# Mutating an antibody Fv against a TACK-group ATPase

The surface this antibody covers is a helical face of an ATPase from the TACK group, together with the basic tail that follows it and a loop near the N-terminus. All structures and binding effects here are model predictions, not experimental findings.

Target: MVVKVVKRNGSVEEFAREKLVTSILKTGSDLCTARELAEEVERHFAGRDEVKSEEIRSKVLELLKEKDVRLYENWIVYDRAVKKRL

Starting Fv: VH: QVQLKESGPGLVQPSQTLSLTCTVSGFSPIVYIDNWVRQATGRGLEWMGGVARNGNIFYNSALKSRLTITRDTSKSQVFLKMHSLQSEDTATYYCARDDILDSTENLGMSAWGQGTTVTVSS VL: DIQMTQSPASLSASLGETVTIECRASEDIDGYLAWYQQKPGKSPQLLIYNADKLHTGVPSRFSGSGSGTQYSLKINSLQSEDVASYFCQHDYFYPDTFGGGTKLELK

This is the structural model for those sequences.
Amino acid sequence: MVVKVVKRNGSVEEFAREKLVTSILKTGSDLCTARELAEEVERHFAGRDEVKSEEIRSKVLELLKEKDVRLYENWIVYDRAVKKRL
Amino acid sequence: QVQLKESGPGLVQPSQTLSLTCTVSGFSPIVYIDNWVRQATGRGLEWMGGVARNGNIFYNSALKSRLTITRDTSKSQVFLKMHSLQSEDTATYYCARDDILDSTENLGMSAWGQGTTVTVSS
Amino acid sequence: DIQMTQSPASLSASLGETVTIECRASEDIDGYLAWYQQKPGKSPQLLIYNADKLHTGVPSRFSGSGSGTQYSLKINSLQSEDVASYFCQHDYFYPDTFGGGTKLELK
């Protein structure tokens, strides 16, 4: 079953692991780390019909903070510099 | 428990450079942004720019050409320099911290200094 | 840059009344909006973040609402200590611009 992501504006799209991997890479992580974290996020929400994009962002930030606080900081600062990605 | 305090000259002349210091004390979270905000007498608030804990610096595009923000982490100080002052730059200048601890949400500027008033005299 | 338009610019109300202050963004800010209170002669103080979340210590008579480009601050049962100027600010992405402010006075 494909998880649906509900955006803050109400639109719905399918969960895309590759989109998440790209977002994590932009924090300066290596590709292996980005793939591992994206898989963990996907696994965390397995079995859900719908997930709000805020729930996905929250889980990503939790995992980034556990993995490397520098990546966590980079994600937050980037979000303030540009329109939020997730 | 974060405390911020602005210091600088009260009076400056037109075309001169303004130099302000924000001294920060108390708890320092893992992620934060220190901002400069100004307010002309009886008018609204204007975000000028800020510096994140990781060193990234951001500017209001309207002020960027004459504004420089720097910091000295060893003294817990943030600095503002603004060139080519004019009478419309007369304002109270605040520093304020956007404290981003353990949240996926933007928490706003939860701690503010008392402000320092700068008058640009003719 | 995102422009914030705040209305009304000034407001007079009686103790115990409910007042509402409006804030409009020039584009969708996805709920990334804060409200500040500034009492006369004081620094601004955070009231509400993320459109509808009360900052620690803020009385429950304050509430925020809205989505997209339209946001409101509501003060139920107005008290004398609520005499202040109120500002909205988006923090979606820099520059985090403020609304023009609303001055609230007692009748």

Numbering runs sequentially along each chain, not by an antibody scheme. At the outset, the heavy chain covers the target helix around Glu73, Ile76 and Val77, while the light chain takes Arg8 and the stretch from Ala81 to Lys84. Target Arg80 lies between them, salt-bridged to heavy-chain Asp98 and light-chain Asp96. Each candidate is compared with the incumbent, the best design so far.

## Light-chain D30Y

Light-chain Asp30, in CDR-L1, lies against target Arg8 and forms a salt bridge with it. Set against the incumbent, the D30Y candidate is predicted to bind far more weakly. No reliable pose emerges, but trading a compact carboxylate for a bulky neutral ring plausibly costs Arg8 its partner.

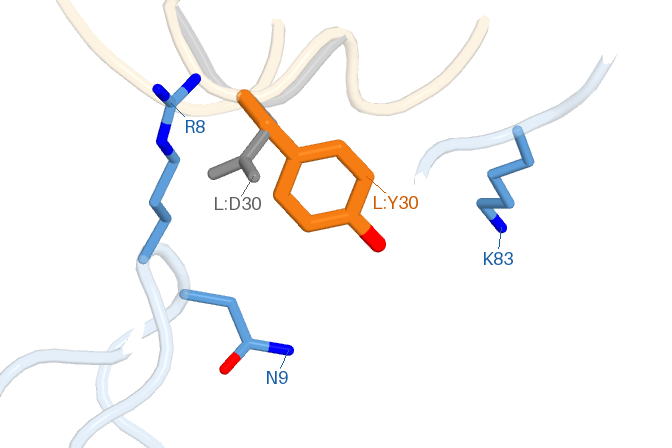
Light-chain D30Y laid onto the earlier pose near target Arg8, Asn9 and Lys83, with the old side chain gray, the new one orange and target residues blue. These views use one predicted model apiece and draw its polar contacts as dashes; a bond that most other predictions lack is treated as absent in the text.

## Light-chain Y92I and Y94Q

In CDR-L3, Tyr92 rests on target Lys83, and Tyr94 on Arg80 and Ala81. Together, Y92I and Y94Q appear to impair predicted binding severely. The complex cannot be placed with confidence. Aromatic rings make good platforms for long basic side chains, though either loss could be responsible.

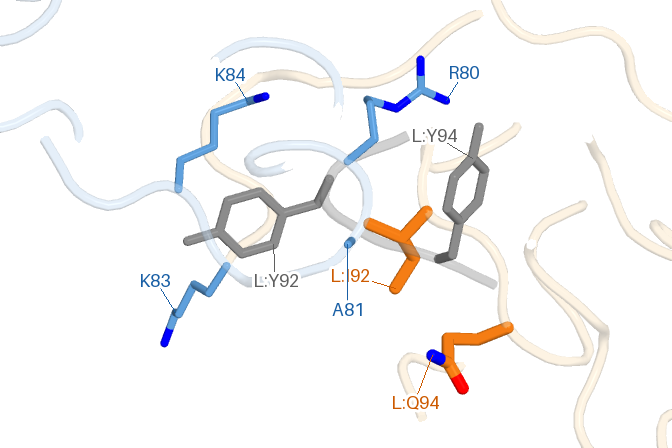
Light-chain Y92I and Y94Q laid onto the earlier pose, with target Arg80, Ala81, Lys83 and Lys84.

## Light-chain F93K

Between those tyrosines, Phe93 contacts target Val82 and Lys83. Carrying F93K, the Fv is improved in predicted binding and becomes the incumbent. Lys93 keeps only the Val82 contact, presumably through its aliphatic stem. The contacts do not explain the gain, which is unexpected beside so basic a tail.

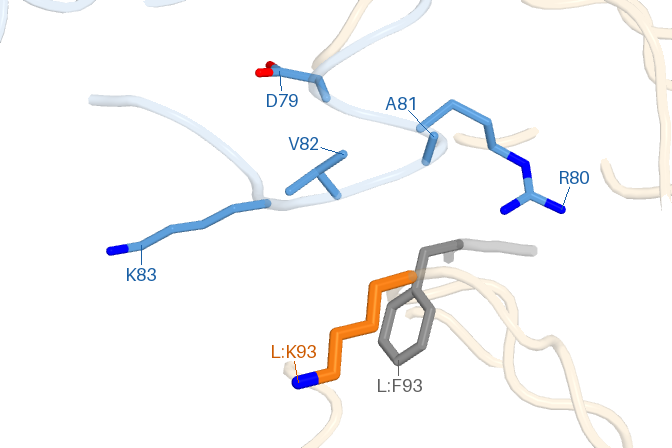
Light-chain F93K beside target Asp79 through Lys83.

## Heavy-chain T104Q and light-chain Y32E

Thr104, in CDR-H3, touches target Glu54, and Tyr32, in CDR-L1, lies on Lys84. All told, the T104Q/Y32E candidate is expected to bind much more weakly. Yet Gln104 reaches Leu61 and Ile76, Glu32 forms salt bridges with Lys83 and Arg85, and heavy-chain Asp102 pairs with Lys65. Exposed ion pairs may repay little for a lost ring, but the mutations cannot be separated.

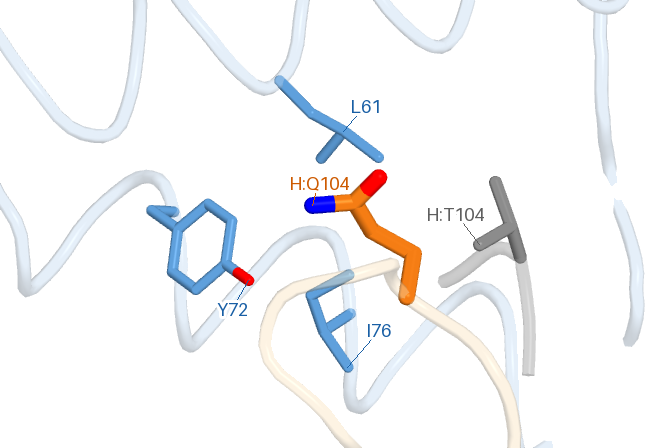
Heavy-chain T104Q near target Leu61, Tyr72 and Ile76, with the old binder laid onto the new pose.

## Light-chain Y94L

Light-chain Tyr94 covers target Arg80 and Ala81, with a main-chain hydrogen bond to Ala81. Y94L versus the incumbent: the candidate is predicted to bind far more weakly. Leu94 still touches Ala81 but no longer packs against Arg80, the hydrogen bond moves to Arg80, and neighboring Lys93 leaves Val82. In this background, the ring may help hold CDR-L3 in register.

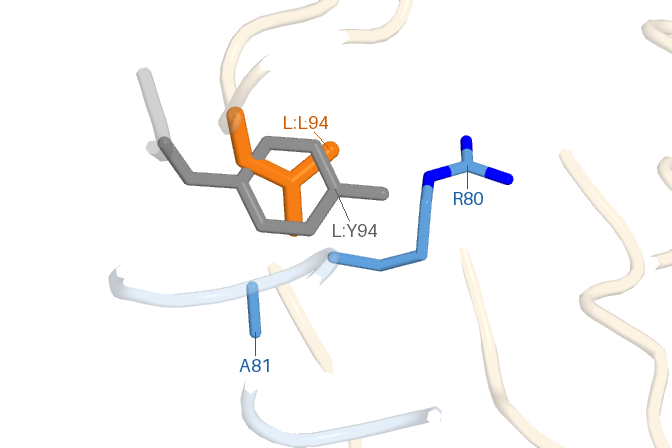
Light-chain Y94L with target Arg80 and Ala81.

## Light-chain K93D

The incumbent's Lys93 leans on target Val82. K93D appears to cause a large loss of predicted binding. Asp93 gives up Val82 for a hydrogen bond to the Lys83 backbone. An acid looks right for this basic tail, but aspartate probably lacks the nonpolar reach that lysine and phenylalanine share.

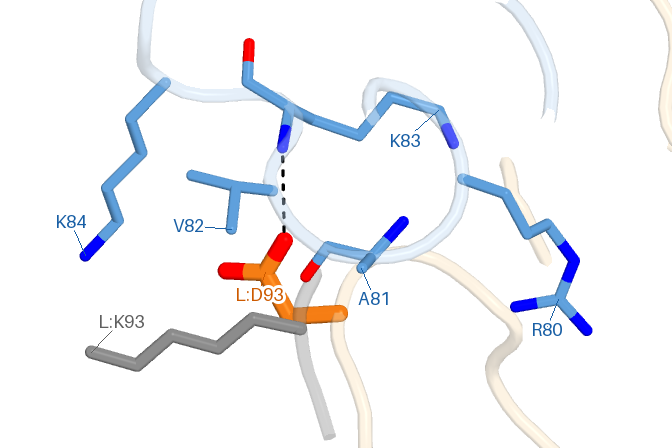
Light-chain K93D beside target Arg80 through Lys84.

## Heavy-chain A52L and N54R

In CDR-H2, Ala52 sits against target Val77, while Asn54 packs on Glu73, makes a backbone hydrogen bond to it, and also hydrogen-bonds to Asn74. With A52L and N54R, the Fv is badly impaired in predicted binding. There is no trustworthy pose to inspect. Both mutations add bulk close to the helix, so crowding is a reasonable guess.

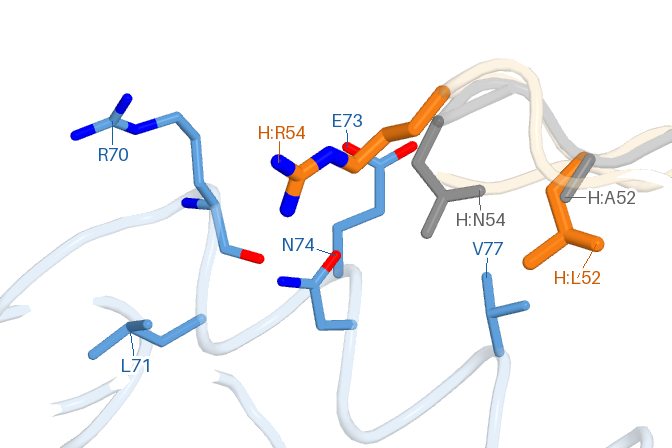
Heavy-chain A52L and N54R laid onto the earlier pose, near target Arg70, Glu73, Asn74 and Val77.

## Heavy-chain I33Y

Ile33, in CDR-H1, packs against target Arg80. Overall, the I33Y candidate is computed to bind much less strongly. Tyr33 touches Val77 as well as Arg80, but heavy-chain Ile100 loses Arg80 and light-chain Tyr94 loses its hydrogen bond to Ala81. The larger ring seems to disturb its neighbors around the arginine.

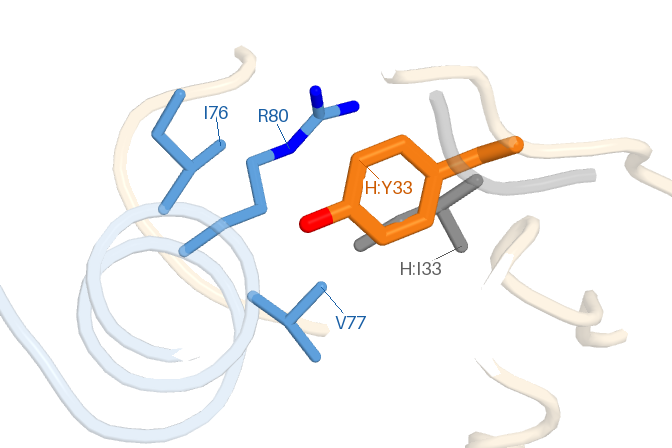
Heavy-chain I33Y with target Ile76, Val77 and Arg80.

## Heavy-chain S103P and light-chain Y94L

Ser103, in CDR-H3, only grazes target Arg57, Leu61, Asp79 and Lys84; light-chain Tyr94 holds Arg80 and Ala81. Against the incumbent, the S103P/Y94L candidate is predicted to bind far more weakly. Its pose is unresolved. Y94L alone is already costly in this background, so we learn only that the proline does not rescue it.

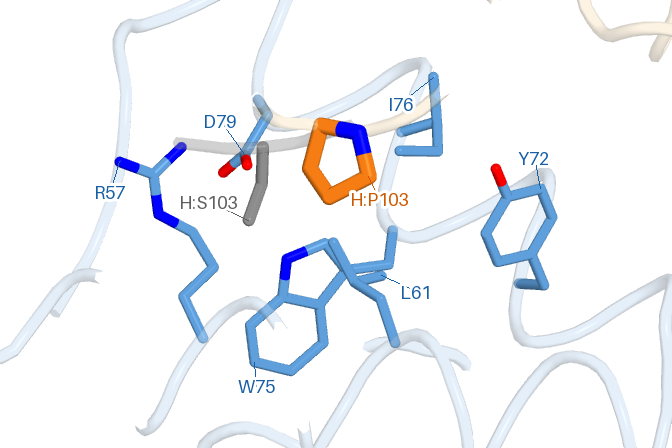
Heavy-chain S103P near target Arg57, Leu61, Tyr72, Trp75, Ile76 and Asp79.

## Heavy-chain T104P and E105Y

Heavy-chain Thr104 touches target Glu54, and Glu105 has no persistent partner. T104P with E105Y appears to improve predicted binding, and this candidate takes over as incumbent, retaining F93K.

Pro104 settles on Leu61 and Ile76, and Tyr105 on Arg57. Heavy-chain Leu107 replaces Ile100 against Ile76 and Arg80, while heavy-chain Ile30 gains Tyr72. Proline may stiffen the loop over a hydrophobic patch while tyrosine offers the arginine a flat face, though the credit belongs to the pair.

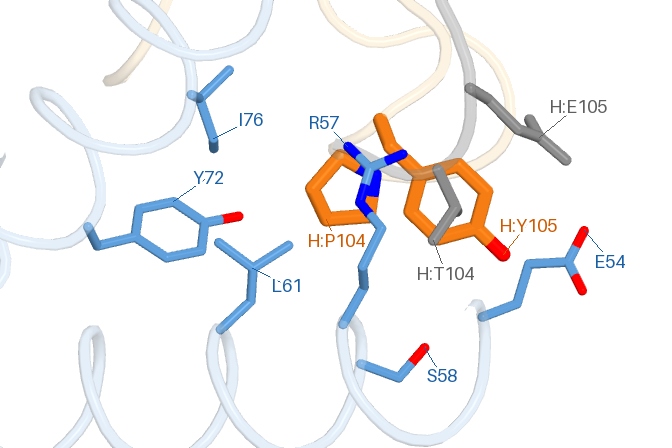
Heavy-chain T104P and E105Y near target Glu54, Arg57, Leu61, Tyr72 and Ile76, with the old binder laid onto the new pose.

## Heavy-chain I30T and light-chain K93F

Heavy-chain Ile30, in CDR-H1, now rests on target Tyr72, and light-chain Lys93 on Val82. Carrying I30T and K93F, the Fv is greatly impaired in predicted binding. Thr30 merely brushes Val69 and Glu73, Phe93 lands on Lys84, and heavy-chain Pro104 loses Ile76. Undoing the earlier gain at position 93 probably contributes, but the smaller, more polar threonine is suspect too.

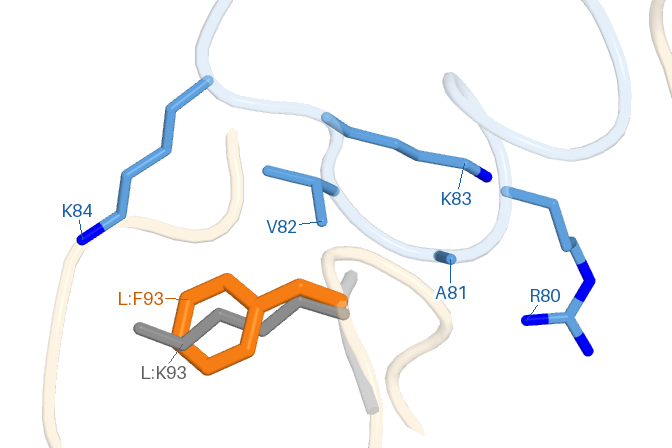
Light-chain K93F beside target Arg80 through Lys84.

## Heavy-chain N56E and P104T

Asn56, in CDR-H2, skims target Val77, while Pro104 covers Leu61 and Ile76. All told, the N56E/P104T candidate is predicted to bind more weakly. Glu56 packs on Val77, but Thr104 hardly reaches the target. Heavy-chain Tyr105 loses Arg57, Leu107 loses Ile76, and Ile100 returns. This reversal suggests that proline organizes the loop, although N56E is not tested alone.

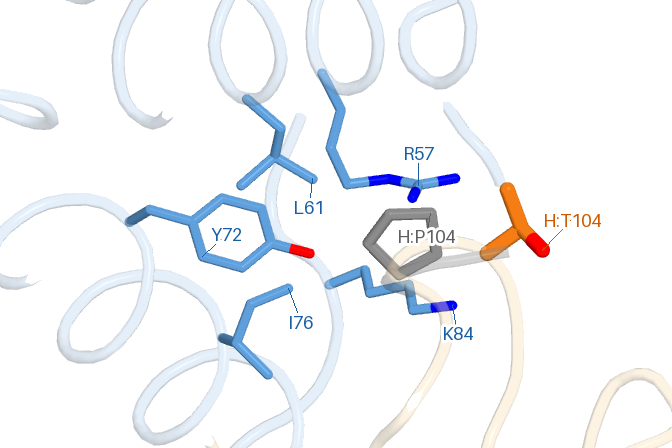
Heavy-chain P104T near target Arg57, Leu61, Tyr72, Ile76 and Lys84.

## Heavy-chain L107F

Leu107, in CDR-H3, lies across target Ile76 and Arg80. L107F versus the incumbent: the candidate is expected to bind much more weakly. Phe107 loses Ile76 and scarcely meets Arg80. Both side chains are hydrophobic, so shape is the likely problem, a rigid ring fitting poorly where a branched chain fits well.

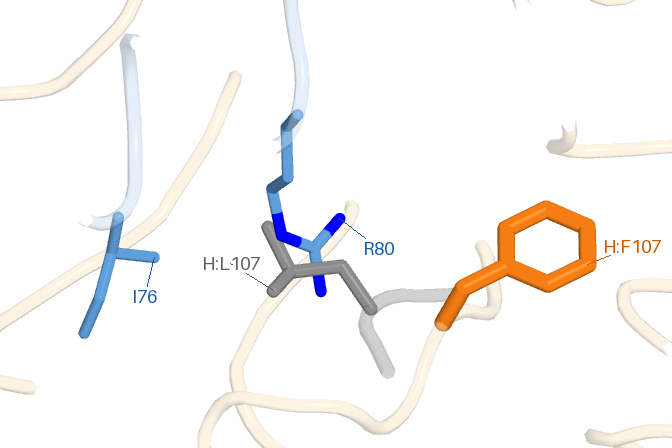
Heavy-chain L107F with target Ile76 and Arg80.

## Heavy-chain N54R

Heavy-chain Asn54 packs on target Glu73 and Val77, with hydrogen bonds to Glu73 and Asn74. On its own, N54R appears to impair predicted binding sharply. Arg54 keeps Glu73 and reaches Arg70, but loses Asn74 and Val77. The pose shifts, and heavy-chain Ala52 leaves Val77 too. A long cation beside Arg70 seems a poor substitute for a short amide.

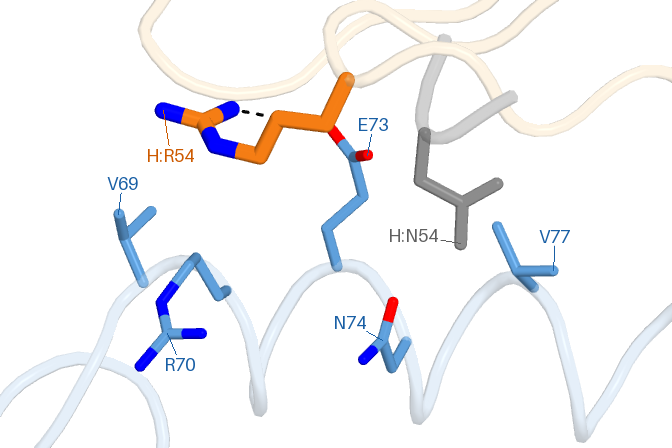
Heavy-chain N54R with target Val69, Arg70, Glu73, Asn74 and Val77.

## Light-chain Y94L with the remodeled CDR-H3

Light-chain Tyr94 still covers target Arg80 and Ala81. With Y94L, the Fv is essentially unchanged in predicted binding, and the incumbent stays. Leu94 gives up Arg80, and its neighbors lose Val82 and Lys83, but this time the main-chain bond to Ala81 survives. Heavy-chain Pro104 picks up Tyr72, and Tyr105 picks up Ser58. Perhaps the remodeled CDR-H3 makes the ring dispensable.

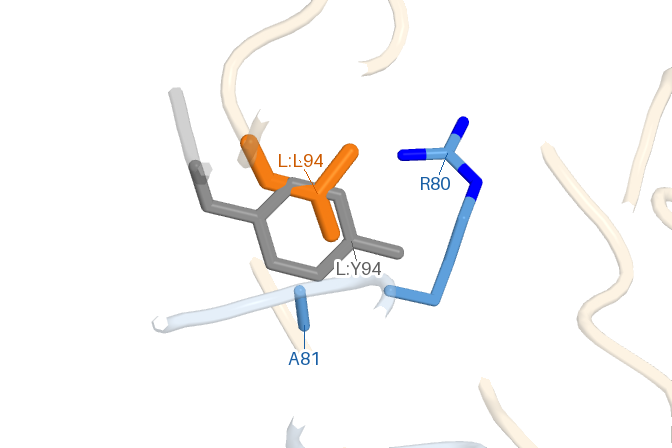
Light-chain Y94L beside target Arg80 and Ala81.

## Heavy-chain I30T and light-chain Y94L

Heavy-chain Ile30 contacts target Tyr72, and light-chain Tyr94 contacts Arg80 and Ala81. Taken as a whole, the I30T/Y94L candidate is computed to bind less strongly. Leu94 again holds Ala81, while Thr30 loses Tyr72 and just grazes Glu73. Since Y94L alone is about neutral here, the lost isoleucine packing is the likely cause.

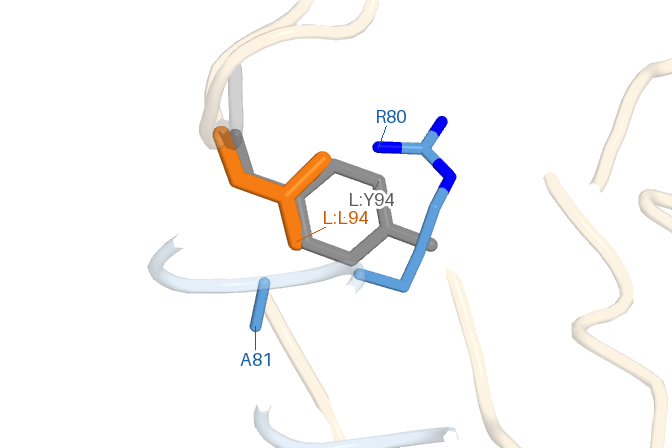
Light-chain Y94L next to target Arg80 and Ala81.

## Heavy-chain I30T and P104T

Heavy-chain Ile30 and Pro104 between them cover target Tyr72, Leu61 and Ile76. Against the incumbent, the I30T/P104T candidate is predicted to bind far more weakly. The pose shifts, neither threonine makes a firm contact, and heavy-chain Val31, Tyr105 and Leu107 lose Tyr72, Arg57 and Ile76, respectively. Removing both nonpolar side chains probably loosens the hold on this patch.

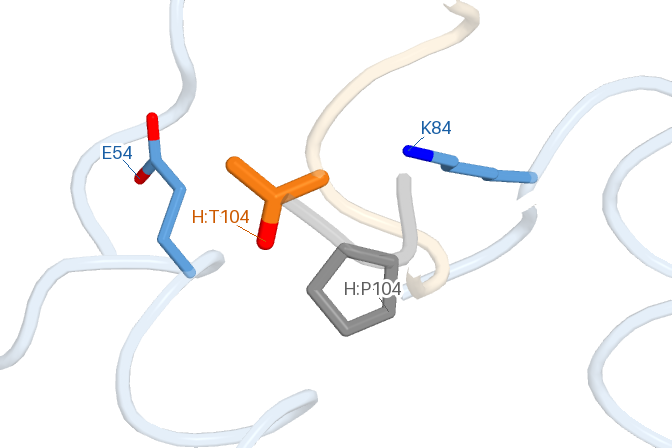
Heavy-chain P104T near target Glu54 and Lys84, with the old binder laid onto the new pose.

## The design with F93K, T104P and E105Y

The best design overall carries light-chain F93K and heavy-chain T104P and E105Y. It is predicted to bind far better than the starting Fv, with moderate confidence in the modeled interface.

Final Fv: VH: QVQLKESGPGLVQPSQTLSLTCTVSGFSPIVYIDNWVRQATGRGLEWMGGVARNGNIFYNSALKSRLTITRDTSKSQVFLKMHSLQSEDTATYYCARDDILDSPYNLGMSAWGQGTTVTVSS VL: DIQMTQSPASLSASLGETVTIECRASEDIDGYLAWYQQKPGKSPQLLIYNADKLHTGVPSRFSGSGSGTQYSLKINSLQSEDVASYFCQHDYKYPDTFGGGTKLELK

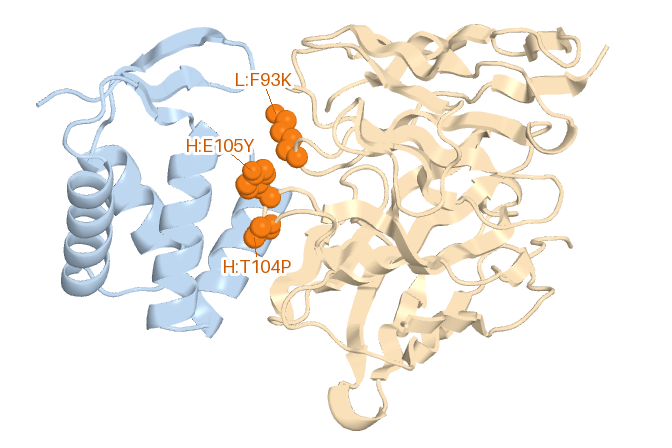
The whole final complex, with the target pale blue, the binder pale orange and the side chains that differ from the start as orange spheres.

## What this target wants

The predictions favor well-fitted nonpolar cover for target Leu61, Tyr72 and Ile76, supplied by heavy-chain Ile30, Val31, Pro104 and Leu107, with Tyr105 against Arg57. Along the helix, they favor retaining compact heavy-chain Ala52 and Asn54 at Val77, Glu73 and Asn74. Heavy-chain Ile33 suits Arg80, whose salt bridges to heavy-chain Asp98 and light-chain Asp96 persist but go untested.

On the light chain, they favor Asp30 near Arg8 and the long stem of Lys93 on Val82. Tyr32 and Tyr92 are prudent to keep, though each changes only in a paired mutation. Position 94 does best when its backbone bonds to Ala81, and tolerates leucine only with the remodeled CDR-H3.

The predictions argue against rings at heavy-chain 33 and 107 or light-chain 30, arginine at heavy-chain 54, and probably threonine at heavy-chain 30 and 104. Nor do they reward adding acids simply because the target's tail is basic: here, fit seems to matter more than charge.